# Minibinder mutations against a Bacillota HIRAN domain

The target is a HIRAN domain-containing protein from Bacillota, and the sequence used may be a single domain of it. Its site spans a short helix, an exposed β-strand edge and nearby loops. The 91-residue starting binder lays its second helix against the target's helix and pairs a strand with that edge.

Target sequence: MYKELEPFIQVDDRLEFFRDIHNSFDKNAIEIRNMDGIKIGFVPQKDNVIFSRLMDAGKLLYGKVTNKELQGNWVKIYIGIYLQDL

Starting binder: MDKIIYEIIMKILEKIVDIISKIISELFEEKVESKEDKKLKEMILEILYDMMVKLFLIMADIHKWEAKRNGEKVEPLKILNIPPSDDPKNQ

All structures and binding effects described here are computed, not measured. Each mutant is made from the current lead, the best design so far, and compared with it. Mutations always refer to the binder.

## E46H

E46H is predicted to impair binding. E46, on the binder's second helix, forms a salt bridge with target R53, whereas the mutant cannot be placed reliably on the target. Histidine is shorter and lacks the negative charge, so it probably cannot maintain this pairing.

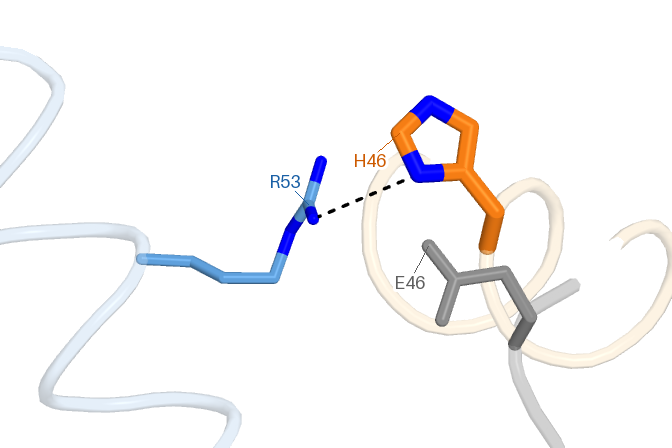
E46H and target R53, with the old side chain in gray, the new one in orange and target residues in blue. Dashes in these pictures mark polar contacts in a single prediction; the text goes by what most predictions agree on, which may be fewer bonds.

## D86I

D86I is predicted to be neutral. In the binder's tail loop, aspartate only grazes target M1, I40 and W74. Isoleucine rests against W74, but the contact brings no evident gain, and the lead is unchanged.

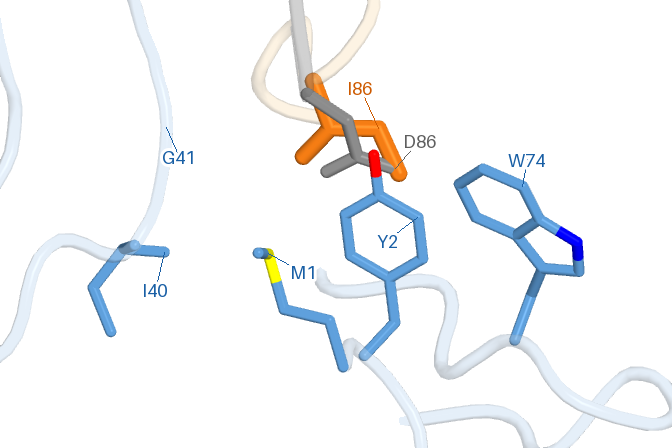
D86I near target M1, I40 and W74.

## L80M

The L80M mutant ranks about level with the lead and is not kept. Both residues at this strand position contact target D47 and F51 and share a backbone hydrogen bond with target I81, so they appear to do the same job.

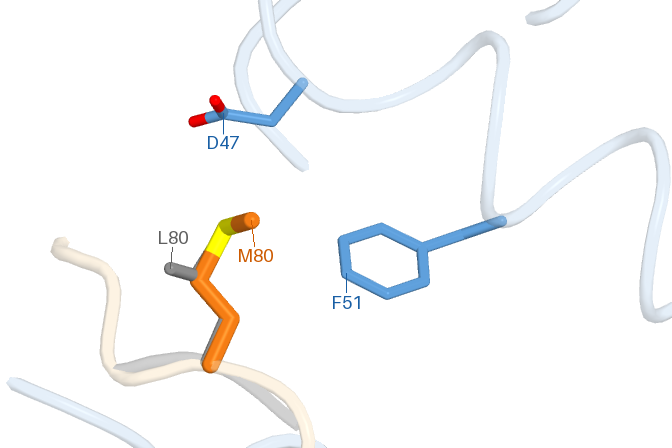
L80M beside target D47 and F51.

## Y49F

Y49F is a poorer predicted binder. The tyrosine, on the second helix, lies against target V49 and I50, and the mutant has no dependable binding pose. Only the hydroxyl is removed, which suggests that this polar group matters, although the starting contacts do not show why.

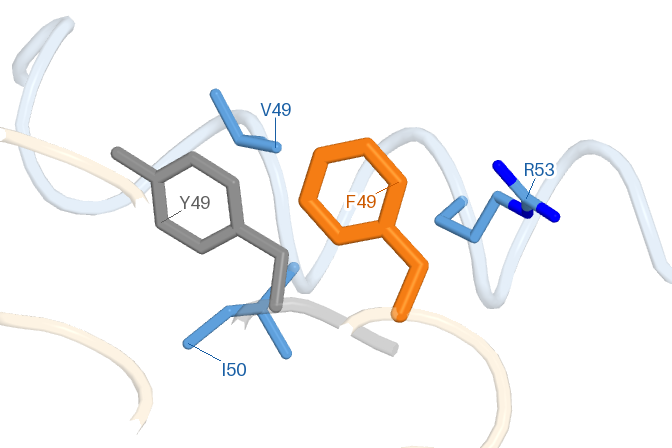
Y49F with target V49, I50 and R53.

## P83L

P83L is predicted to improve binding greatly and becomes the current lead. Proline in the binder's strand touches target Y78, while leucine reaches target K76 as well. Leucine also suits a strand better, which may help seat the binder. Elsewhere, binder S25 and F28 engage target K46 and Q45, respectively, while binder N81 loses its hydrogen bond to target T66.

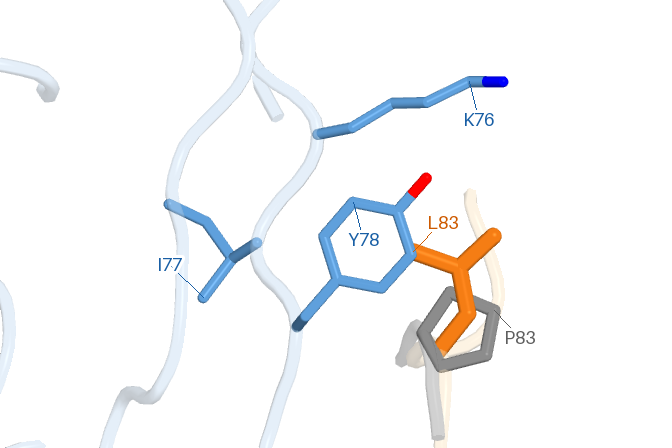
P83L alongside target K76, I77 and Y78.

## Y49F and N90D

Together, Y49F and N90D are predicted to be strongly deleterious. In this lead, binder Y49 donates a hydrogen bond to the backbone of target K46. Phenylalanine loses that bond and the contact with target I50. In the tail, D90 gives up asparagine's contacts with target N23 and F42 and only brushes Q45. The result fits a role for the hydroxyl, but either mutation could contribute.

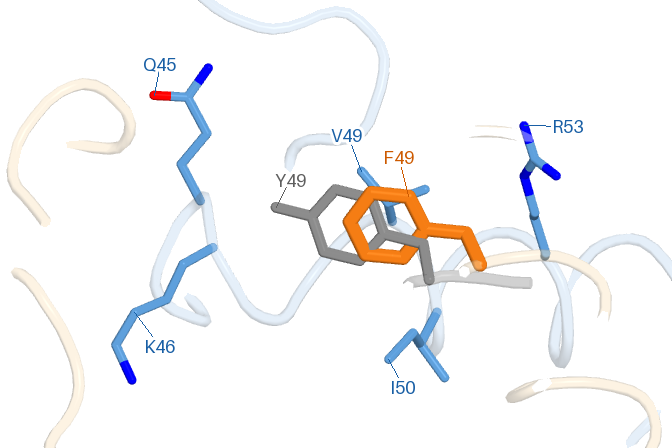
Y49F near target K46, V49 and I50.

## I79L

I79L is computed to be favorable and is carried forward. Leucine keeps this strand position's contacts with target F51 and L83 and its backbone bond to target I81, though its side chain no longer leans on I81. Binder F56 now reaches target F51 too, so the different branching may let the hydrophobic cluster fit together better.

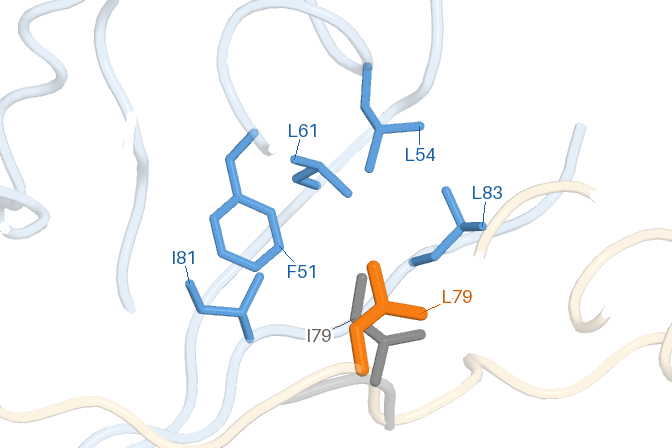
I79L among target F51, L54, L61, I81 and L83.

## V53R and K89R

The combination of V53R and K89R ranks far lower. Binder V53, on the second helix, sits against target I50 and R53; arginine leaves both and only skims target L54 and A57. Tail position 89 touches target F25 either way. The likelier cause is therefore V53R, which puts a long, positive side chain on a greasy patch beside a target arginine.

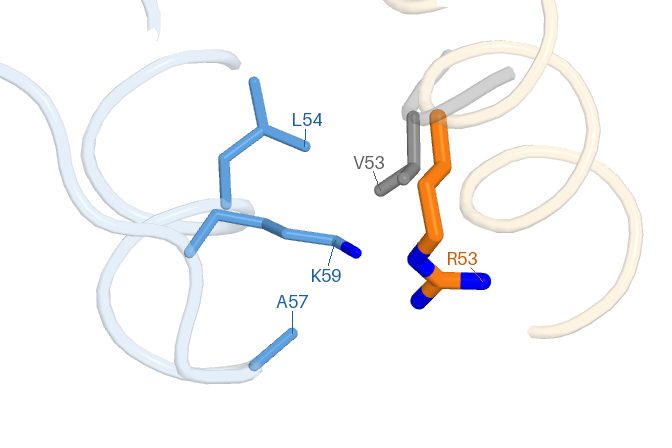
V53R near target L54, A57 and K59, with the old binder superposed on the new pose.

## Y49L and P84L

Y49L with P84L is predicted to impair binding. Binder L49 still covers target V49 and I50 but has no polar group. Binder L84, just past the strand, gains a backbone bond to target I77 and trades contact with target I40 for Y2 and P44. Meanwhile, binder S25 loses its bond to target K46, and binder F28 leaves target Q45. The effects of the two mutations cannot be separated.

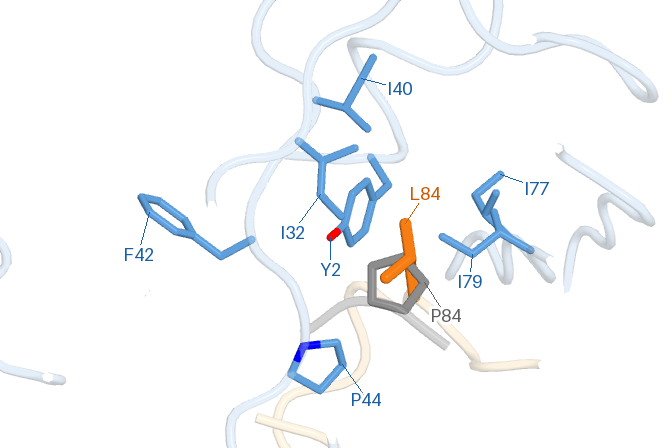
P84L among target Y2, I32, I40, P44, I77 and I79.

## K64Y

K64Y is a much poorer predicted binder. The lysine, on the second helix, has only glancing contact with target D85 and L86. Tyrosine presses against target L83 and D85 and hydrogen-bonds to that leucine's backbone, but the binder shifts, losing contacts with target Q45, K46 and L54. The ring seems to be accommodated at the expense of the wider interface.

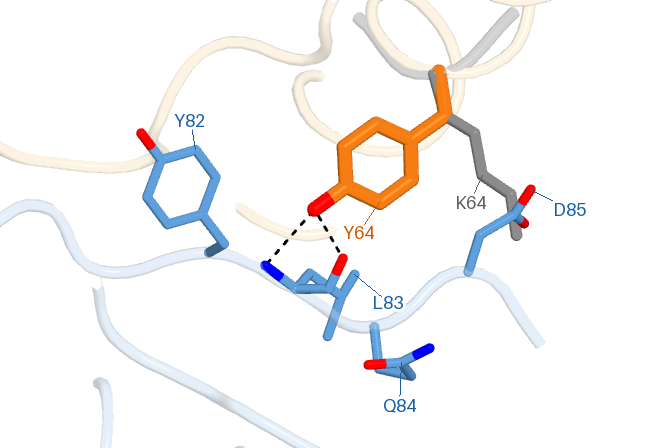
K64Y near target L83 and D85, with the old binder superposed on the new pose.

## L77Y

L77Y is computed to be highly unfavorable. Either residue at this strand position makes a backbone hydrogen bond with target L83, but in the mutant, binder F56 loses contact with target L54. The bulkier ring may disturb the neighboring helix, though the contacts hardly explain so large an effect.

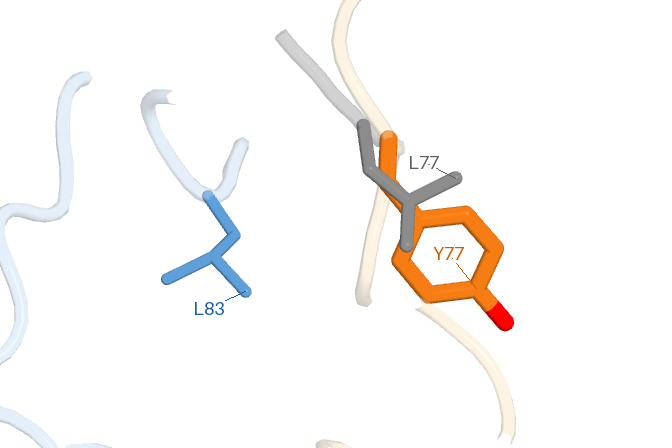
L77Y next to target L83.

## L77F and D86H

The mutant carrying L77F and D86H ranks lower. Binder F77 retains the backbone bond to target L83, and H86, like the aspartate, stays at the fringe of target M1 and W74. Binder F56 again parts from target L54, which casts suspicion on the ring at 77.

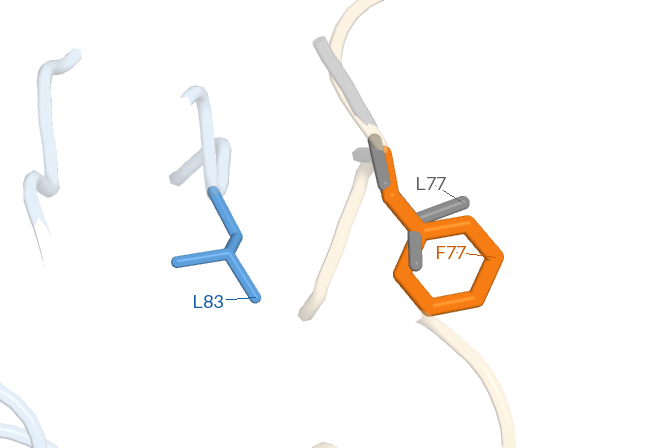
L77F adjacent to target L83.

## V53D and D86A

V53D with D86A is predicted to impair binding severely. Binder D53 forms a salt bridge with target K59 but abandons valine's contacts with target I50 and R53, and the first helix loses contacts with target Q45 and K46. A86 merely grazes target F42. Since position 86 tolerates isoleucine, the charge at 53 is the more plausible cause.

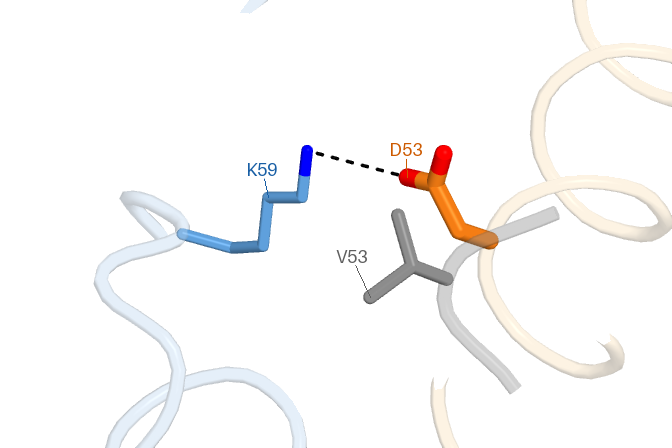
V53D and target K59, with the old binder superposed on the new pose.

## L77F

On its own, L77F is predicted to be deleterious. The backbone bond to target L83 persists, and binder F56 once more loses target L54. D86H is thus not needed to explain the earlier drop. Both aromatic residues tried at 77 fare worse than leucine, perhaps because of their bulk.

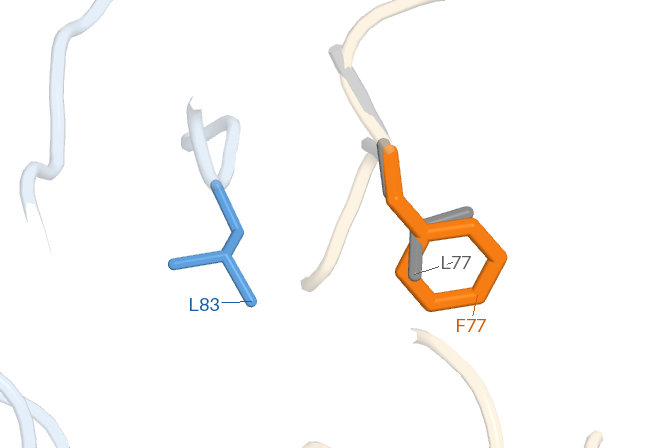
L77F and target L83.

## K89G

K89G leaves predicted binding essentially unchanged and is not adopted. The tail lysine lies against target F25, which glycine scarcely reaches, so this contact probably contributes little.

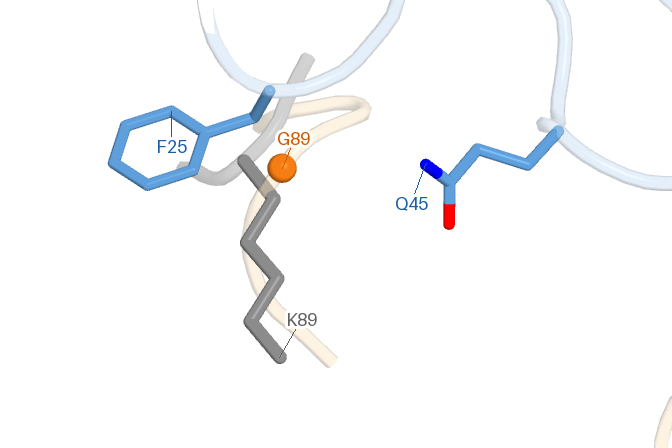
K89G near target F25 and Q45.

## L83P and N90D

Combining L83P with N90D gives a poorer predicted binder. The restored proline still touches target K76 and Y78, but binder P84 loses target I79 in exchange for I77, and D90 draws back from target Q45. This is consistent with leucine giving better strand geometry at 83, although N90D may share the cost.

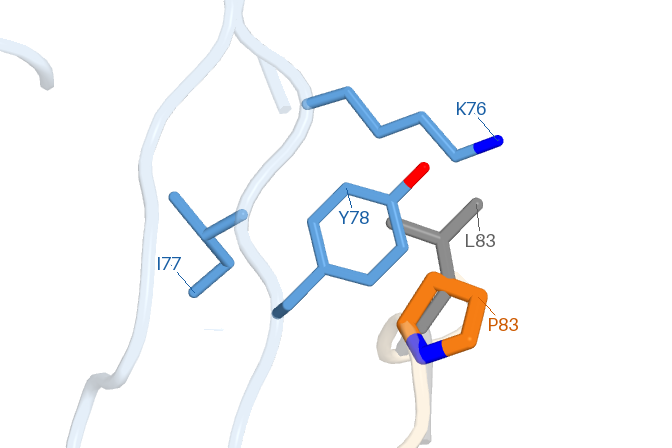
L83P alongside target K76, I77 and Y78.

## Y49H and P84V

Y49H together with P84V is predicted to be beneficial, and this mutant becomes the current lead. Binder H49 keeps contact with target V49 and I50 and hydrogen-bonds to the backbone of target K46, a bond the tyrosine lacks in the preceding lead. Binder V84 retains target I32, I40 and I79 and adds G41 and I77.

Unlike proline, valine has a backbone NH, and it extends the strand pairing to target I77. Leucine makes that bond too, in a mutant that ranks lower, so the bond alone does not ensure a gain. Neither mutation can be credited individually.

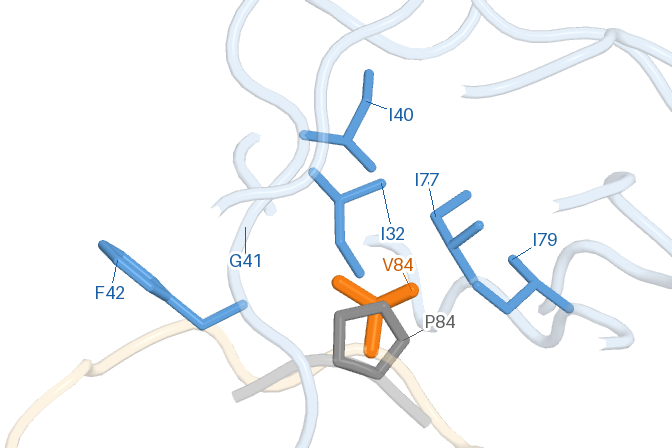
P84V among target I32, I40, G41, I77 and I79.

## L79N

L79N ranks far lower. Binder L79 nestles against target F51 and L83, whereas the mutant yields no trustworthy pose. A polar amide is probably a poor match for this hydrophobic cluster.

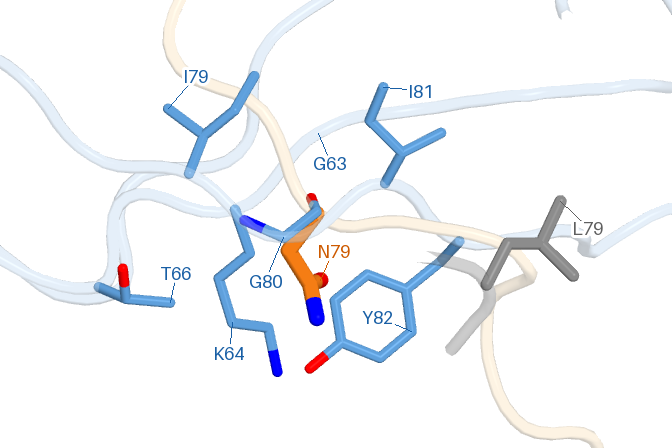
L79N near target I79, G80, I81 and Y82, with the mutant superposed on the earlier design's pose.

## The resulting design

The best design overall carries Y49H, I79L, P83L and P84V. It is a far better predicted binder than the starting design, and its interface is modelled with confidence.

Final binder: MDKIIYEIIMKILEKIVDIISKIISELFEEKVESKEDKKLKEMILEILHDMMVKLFLIMADIHKWEAKRNGEKVEPLKLLNILVSDDPKNQ

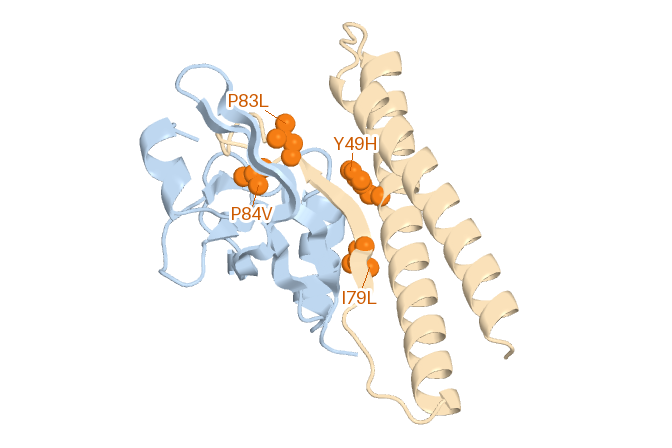
The final complex, with the target in pale blue, the binder in pale orange and side chains that differ from the start as orange spheres.

## What this target wants

The predictions favor a binder strand that pairs with the target's edge from I77 to L83 and carries aliphatic side chains. Leucine is preferred at binder 77, at 79 against target F51 and L83, and at 83 over target K76 and Y78. Binder 80 accepts leucine or methionine. Valine at 84, tested only with H49, fits against target I32, I40 and I79.

On the second helix, the models favor glutamate at 46 opposite target R53, and a small hydrophobic residue at 53 that joins binder F56 against target I50. Position 49 appears to want a ring that covers target V49 and I50 while offering a hydrogen bond to the backbone of target K46. Tail positions 86 and 89 seem tolerant.

The predictions argue against aromatic rings at binder 77, tyrosine at 64, asparagine at 79, proline at 83 and histidine at 46. Purely nonpolar residues at 49 and either charge at 53 also look unfavorable, though much of that evidence comes from double mutants.